The target is the hypervirulence associated protein TUDOR domain-containing protein from Burkholderiaceae.

Target sequence: MYRSEYPMSQLLKPGDRVGWNTPQGVTQGKVVRVISAHTTVEGRTVDASPSGPHYEVQSEKSGKHAIHRGEALHRIKN

Starting nanobody, numbered sequentially along its chain: QVQLQESGGGLVQAGGSLRLSCAASGSIFSIIETGWYRQAPGKQRELLASIWSDGFILYADSVKDRFTISRDNAKNTVYLQINSLKPEDTAVYYCNSDVDLGGGNYKDYWGQGTQVTVSS

A model of the two together, with the target as the first chain:
Amino acid sequence: MYRSEYPMSQLLKPGDRVGWNTPQGVTQGKVVRVISAHTTVEGRTVDASPSGPHYEVQSEKSGKHAIHRGEALHRIKN
Amino acid sequence: QVQLQESGGGLVQAGGSLRLSCAASGSIFSIIETGWYRQAPGKQRELLASIWSDGFILYADSVKDRFTISRDNAKNTVYLQINSLKPEDTAVYYCNSDVDLGGGNYKDYWGQGTQVTVSS
Repeated sequence: MYRSEYPMSQLLKPGDRVGWNTPQGVTQGKVVRVISAHTTVEGRTVDASPSGPHYEVQSEKSGKHAIHRGEALHRIKN
Repeated sequence: QVQLQESGGGLVQAGGSLRLSCAASGSIFSIIETGWYRQAPGKQRELLASIWSDGFILYADSVKDRFTISRDNAKNTVYLQINSLKPEDTAVYYCNSDVDLGGGNYKDYWGQGTQVTVSS
């Protein structure tokens, strides 16, 4: 049995470098936390699960945090 | 079995341009991401640009105003246009692709490299 939803770059962990789109353009930063359960972060509901994790990321440009689904993040290789 | 082949390198005068190609062949279901890298003697390999199947593109700051990555899906080929070349751009240029081989089997592949030499 195999899992067809895995692209290798979608398995993210704290410290991974990632890029994503913002309204101000492409930015990059690091994964700071994996969110694998339904929870609240700063008053906002995050509907995550073990099979559909969300990721808290920190922009290297702004230092601000955001939460994204894995599909919005692009792992940056060395 | 998958192979990546780089082409388009060579000797060029400073200020010149080259278009590098990374052609993928073999049993491929889809290409998830392709990155261009370079390595000069005695230096670590560095990422220059990458392009993702969803259209996301990222450039290294060192090259973002001179290099352009693009893709032709019909040819399974990713290009790197390298303009305003400088002697410090002299290196072997490699592509790497994350490939879905089908049935959820993912693997990355490297090409063998193409030499770019920029004379002053």

All structures and effects on binding described here come from computation, not experiment.

The first variant changes D to H at position 54 in CDR2 and Y to V at position 106 in CDR3. D54 hydrogen-bonds to and rests against target H74, while Y106 lies on target Y6, P7 and M8. If these edits are made, predicted binding is far poorer. H54 keeps both contacts with H74, but V106 only grazes P7, and the binder shifts, bringing its K64 near the like-charged target K61. Lost aromatic surface and charge repulsion may both contribute. The starting design remains the current lead.

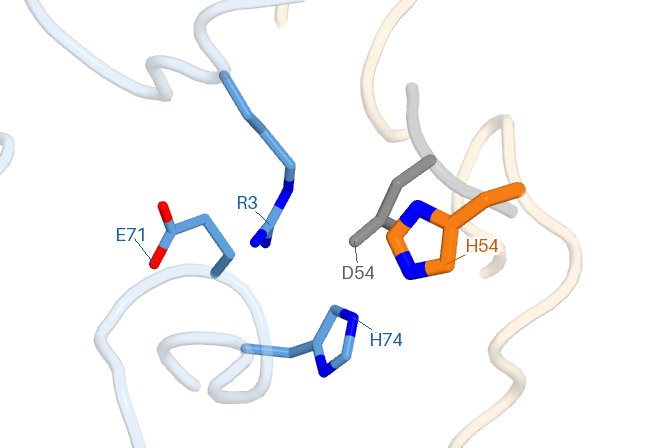
D to H at position 54 near target R3, E71 and H74, with the old side chain gray, the new one orange and target residues blue. The close-ups each come from a single predicted structure, whose polar contacts are dashed; a bond that most other predictions lack is treated as absent in the text.

Next come F to E at position 56 in CDR2 and G to F at position 104 in CDR3. F56 covers target G19, W20, N21, V26 and H74, whereas G104 only brushes target Y2. Carrying these edits, the binder is expected to attach far less firmly. No reliable placement emerges. A carboxylate probably suits the ring's largely nonpolar seat badly, although added bulk at 104 could also interfere.

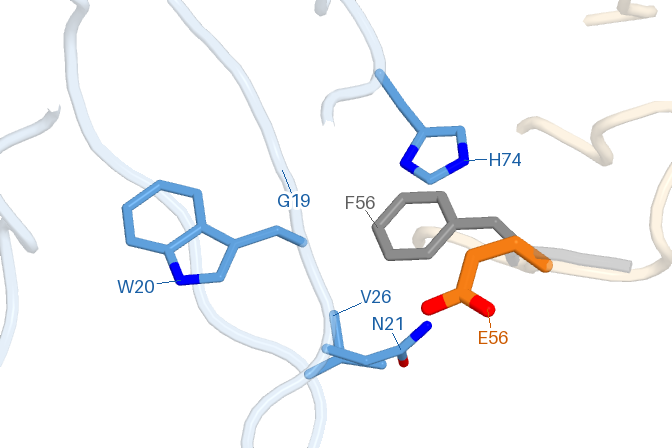
F to E at position 56, overlaid on the earlier pose, with target G19, W20, N21, V26 and H74.

The following variant takes L to Y at position 58 in CDR2 and G to A at position 103 in CDR3. L58 leans on target I76, and G103 has no lasting contact. When these edits are applied, modelled binding strengthens. Y58 still meets I76, and A103 stays off the target. The binder resettles, so that its L47 reaches target K77, while its F56 leaves target N21 and its N96 loses a hydrogen bond to K77. A broader side chain at 58 or a stiffer CDR3 might explain the gain. Both edits enter the current lead.

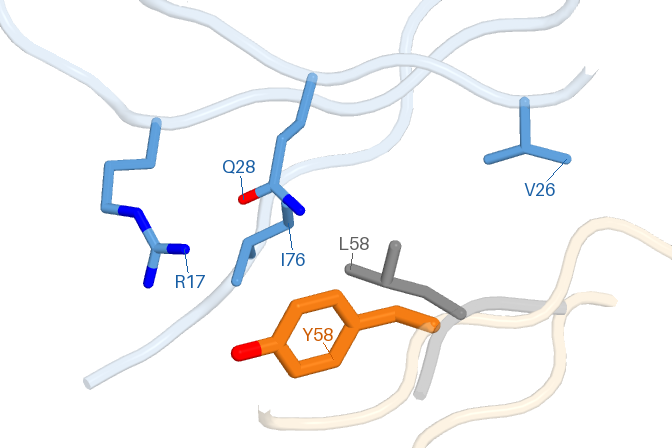
L to Y at position 58, with target R17, V26, Q28 and I76.

F to Y at position 29 in CDR1 is paired with D to I at position 54. F29 makes no stable contact, while D54 holds its hydrogen bond to target H74. Predicted binding after these edits: greatly reduced. The binder's position becomes uncertain. Isoleucine cannot hydrogen-bond through its side chain, which makes position 54 the likelier cause, and neither edit is kept.

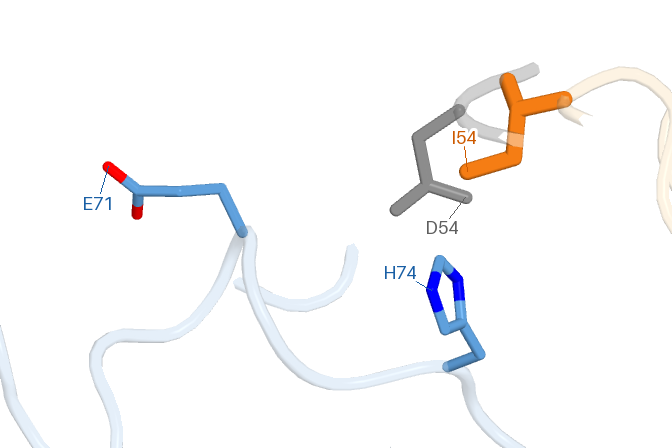
D to I at position 54, with target E71 and H74.

A variant with Y to W at position 58 and D to E at position 98 in CDR3 is built from the current lead, where Y58 contacts target I76 and D98 scarcely reaches target K77. It is predicted to be the stronger binder. W58 keeps I76 and adds a hydrogen bond to target Q28, and E98 forms a salt bridge with K77. In the adjusted pose, binder F56 regains target N21, N96 again bonds to K77, and D108 pairs with that lysine too. The indole's hydrogen-bond donor and glutamate's extra reach plausibly both help. This becomes the current lead.

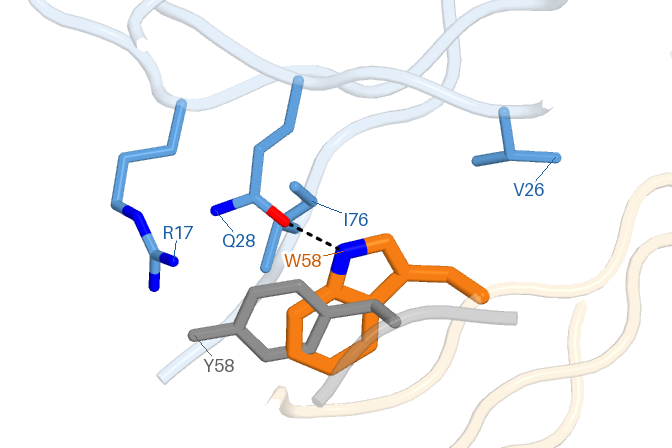
Y to W at position 58, with target R17, V26, Q28 and I76.

D to L at position 54 comes with N to Q at position 96 in CDR3. Both original residues form hydrogen bonds, D54 to target H74 and N96 to target K77. The binder with these edits falls far short of the current lead in predicted binding. It cannot be placed with confidence. Leucine removes one polar group and glutamine repositions the other, so either could be responsible.

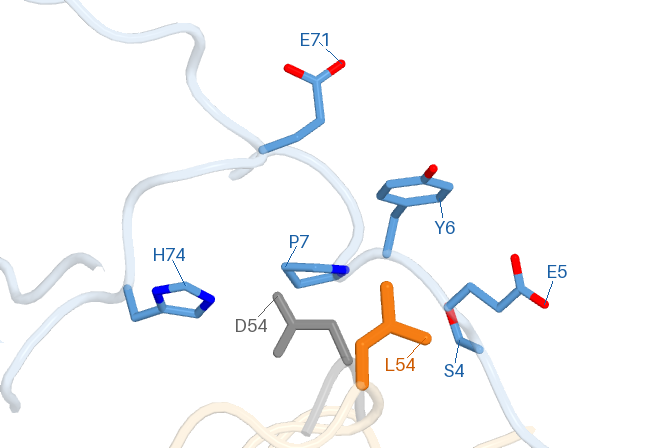
D to L at position 54, overlaid on the earlier pose, near target Y6, P7, E71 and H74.

Within CDR2, S to L at position 53 accompanies F to L at position 56. S53 has no regular partner, and F56 spans five target residues. If these edits are made, predicted binding is much poorer. L53 just brushes target E5, while L56 retains W20, V26 and H74 but misses G19 and N21. As the binder moves, its W52 trades target R75 for Y6 and I76, and its E98 switches from target K77 to R75. Leucine seems too small to replace the flat ring, though the edit at 53 may share the blame.

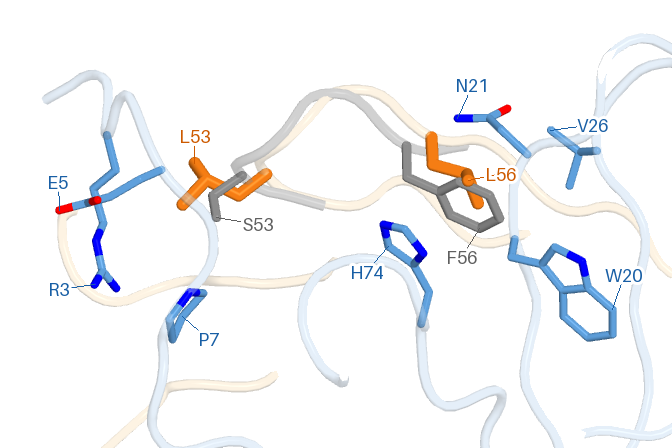
F to L at position 56 and S to L at position 53, near target E5, W20, N21, V26 and H74.

The next edits are F to I at position 29 and W to R at position 52 in CDR2. F29 has no consistent contact, but W52 lies against target H74 and R75. Carrying this pair, the binder is predicted to attach much less firmly, and its orientation is unresolved. Arginine would replace a broad ring with a positive charge beside R75, a plausible source of repulsion. An effect of position 29 on CDR1 shape cannot be excluded.

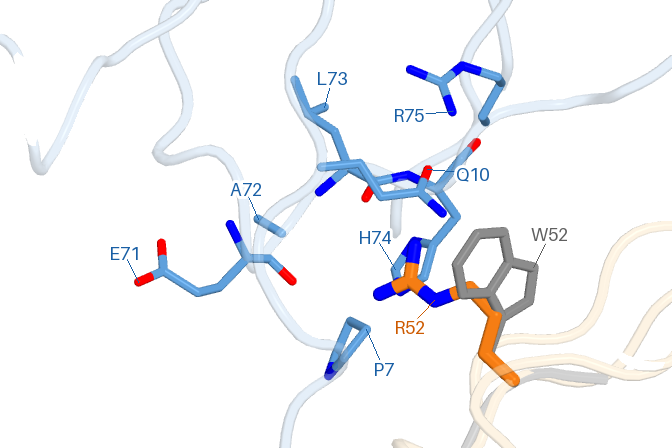
W to R at position 52, overlaid on the earlier pose, near target E71, H74 and R75.

S to G at position 30 in CDR1 is combined with G to R at position 104. Neither residue steadily touches the target in the current lead. When these edits are applied, the computed interaction strengthens. G30 remains out of contact, but R104 lies along target M8 and L11 and hydrogen-bonds to the backbone of target S9 and S51. The pose adjusts, and binder E98 adds a salt bridge with target R75. Arginine probably helps by offering both a nonpolar stem and a tip rich in hydrogen-bond donors, although it is not tested alone. Both edits carry forward into the current lead.

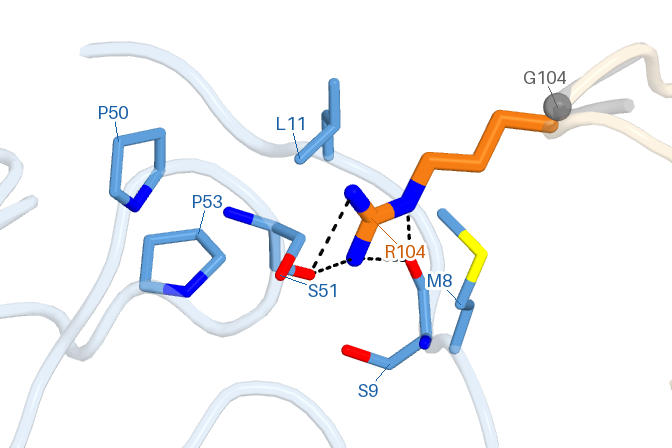
G to R at position 104, with target M8, S9, L11, P50, S51 and P53.

In CDR3, E to K at position 98 joins Y to T at position 106. E98 bridges target R75 and K77 and hydrogen-bonds to target Q10, on which Y106 also rests. Expected binding after these edits: sharply reduced. No dependable arrangement of the complex is found. Charge reversal beside two basic residues is the most obvious explanation, and the smaller threonine may give up packing as well.

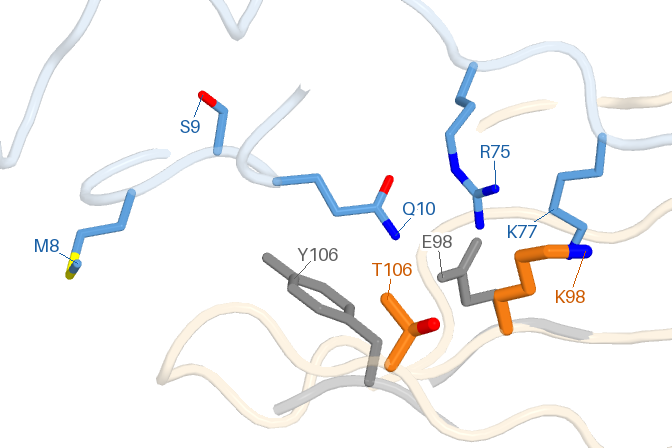
E to K at position 98 and Y to T at position 106, overlaid on the earlier pose, near target Q10, R75 and K77.

Another variant of the current lead has E to P at position 33 in CDR1 and F to L at position 56. E33 forms a salt bridge with target K77, and F56 fills its patch around target W20 and V26. This is by far the weaker binder in the prediction, with no trustworthy pose. Proline removes the charge and constrains the backbone, while leucine presumably covers less surface. Their separate costs are unknown.

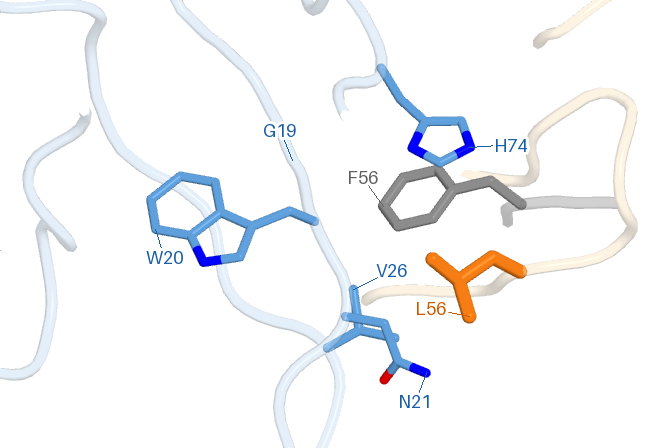
F to L at position 56, with target G19, W20, N21, V26 and H74.

I to G at position 28 in CDR1 is tried with D to E at position 108 in CDR3. I28 has no persistent target contact, and D108 pairs with target K77. The binder with these edits is predicted to underperform the current lead. G28 makes no contact and E108 keeps the salt bridge, but the binder shifts and loses three links: its N96 to target K77, E98 to R75, and R104 to the S9 backbone. A longer acid or a looser CDR1 may disturb this network.

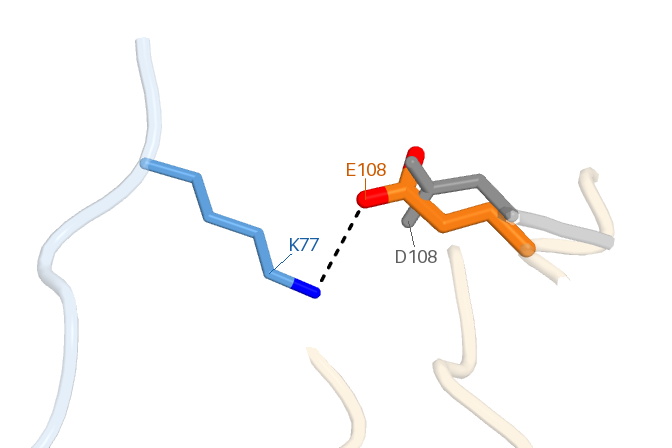
D to E at position 108, with target K77.

G to S at position 30 restores the starting residue at a site without steady contacts, while D to W at position 54 replaces a hydrogen-bond partner of target H74. If these edits are made, modelled binding is far poorer, and the placement is doubtful. Earlier leads accommodate S30, so suspicion falls on the bulky, uncharged tryptophan.

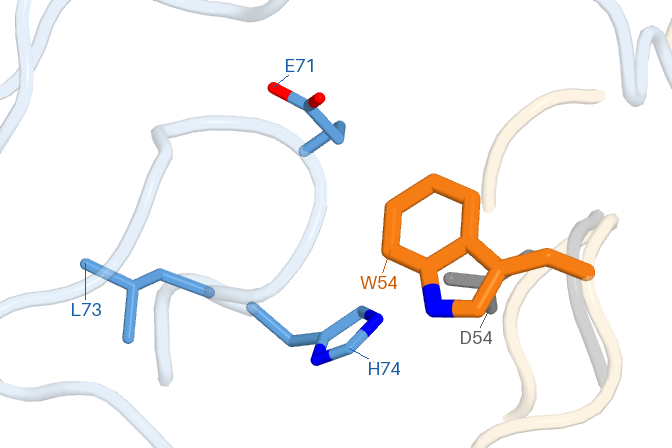
D to W at position 54, overlaid on the earlier pose, with target E71, L73 and H74.

Two CDR1 edits follow, I to V at position 28 and I to F at position 31. Neither isoleucine holds a steady contact. Carrying these edits, the binder is expected to attach less firmly. The new side chains also stay off the target, yet the pose moves. Binder E33 now lies against target K77, while N96 loses K77, E98 loses R75 and R104 loses the S9 backbone. Direct contacts at the edited sites do not explain this, which suggests an indirect effect through loop shape.

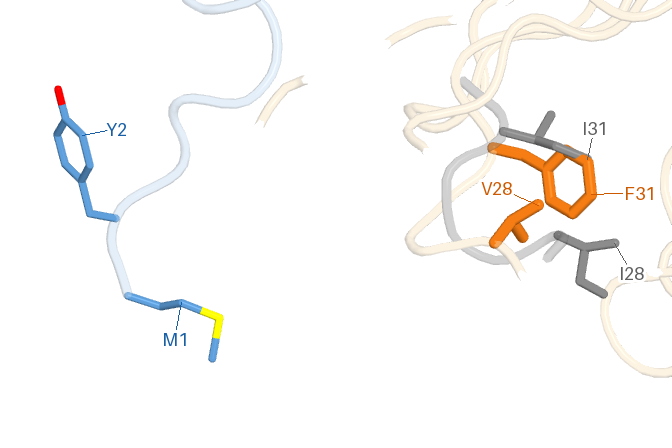
I to F at position 31 and I to V at position 28, with target M1 and Y2.

I to K at position 57 in CDR2 is made alongside Y to W at position 106. I57 skims target V26, and Y106 rests on target Q10. When these edits are applied, predicted binding weakens. K57 still only skims V26, whereas W106 leaves Q10 and just grazes target L11. Binder E98 also loses its hydrogen bond to Q10. The larger ring may fit this spot less well, though the added charge at 57 could matter too.

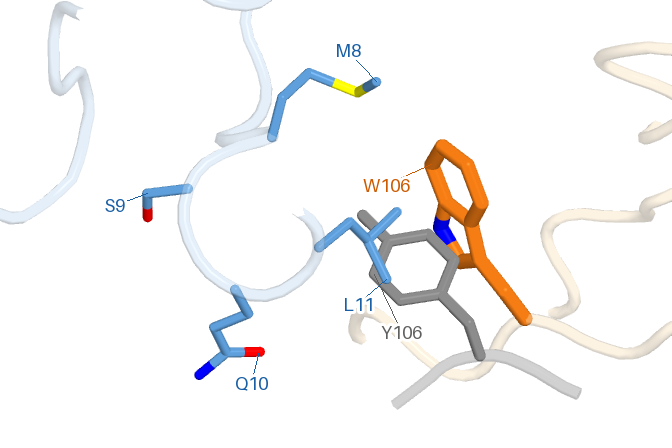
Y to W at position 106, with target M8, S9, Q10 and L11.

W to N at position 52 is paired with R to L at position 104. W52 contacts target H74 and R75, and R104 engages target M8, L11 and the backbone of S9 and S51. Computed binding after these edits: greatly reduced. The complex has no well-supported geometry. Asparagine lacks the indole's surface and leucine lacks arginine's hydrogen-bond donors, so two anchors are probably compromised at once.

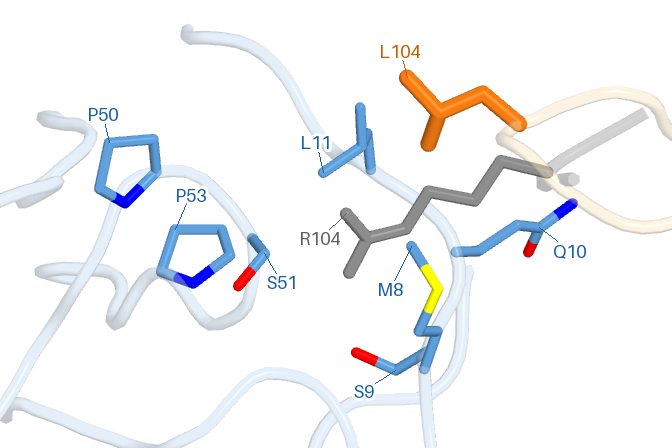
R to L at position 104, overlaid on the earlier pose, near target M8, S9, L11 and S51.

The best design overall is the current lead, which differs from the start by S to G at position 30, L to W at 58, D to E at 98, G to A at 103 and G to R at 104. It is predicted to bind far better than the starting nanobody, and its modelled interface is well defined.

Final sequence: QVQLQESGGGLVQAGGSLRLSCAASGSIFGIIETGWYRQAPGKQRELLASIWSDGFIWYADSVKDRFTISRDNAKNTVYLQINSLKPEDTAVYYCNSEVDLGARNYKDYWGQGTQVTVSS

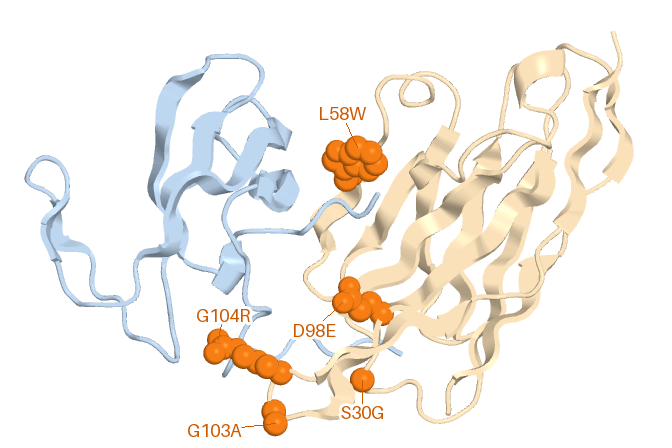
The whole final complex, with the target pale blue, the binder pale orange and side chains that differ from the start as orange spheres.

For this target, the predictions favor an aromatic CDR2: binder W52 against target H74 and R75, F56 over the patch around W20 and V26, and W58 on I76 with a hydrogen bond to Q28. They favor keeping the small, acidic D54 beside target H74, since every variant replacing it fares much worse, even one that preserves the hydrogen bond. Target K77 is best met by binder E33, E98 and D108 together with the amide of N96, with E98 also reaching target R75 and Q10. Binder R104 suits the target loops around M8 and S51, and Y106 suits Q10.

Because the edits come in pairs, individual assignments remain inferences. The predictions argue against positive charge facing target R75 and K77, against shrinking the aromatic residues at binder positions 52, 56 and 106, and against bulky or nonpolar replacements at 54. They also advise caution with the CDR1 hydrophobic residues, which may support the interface without touching the target.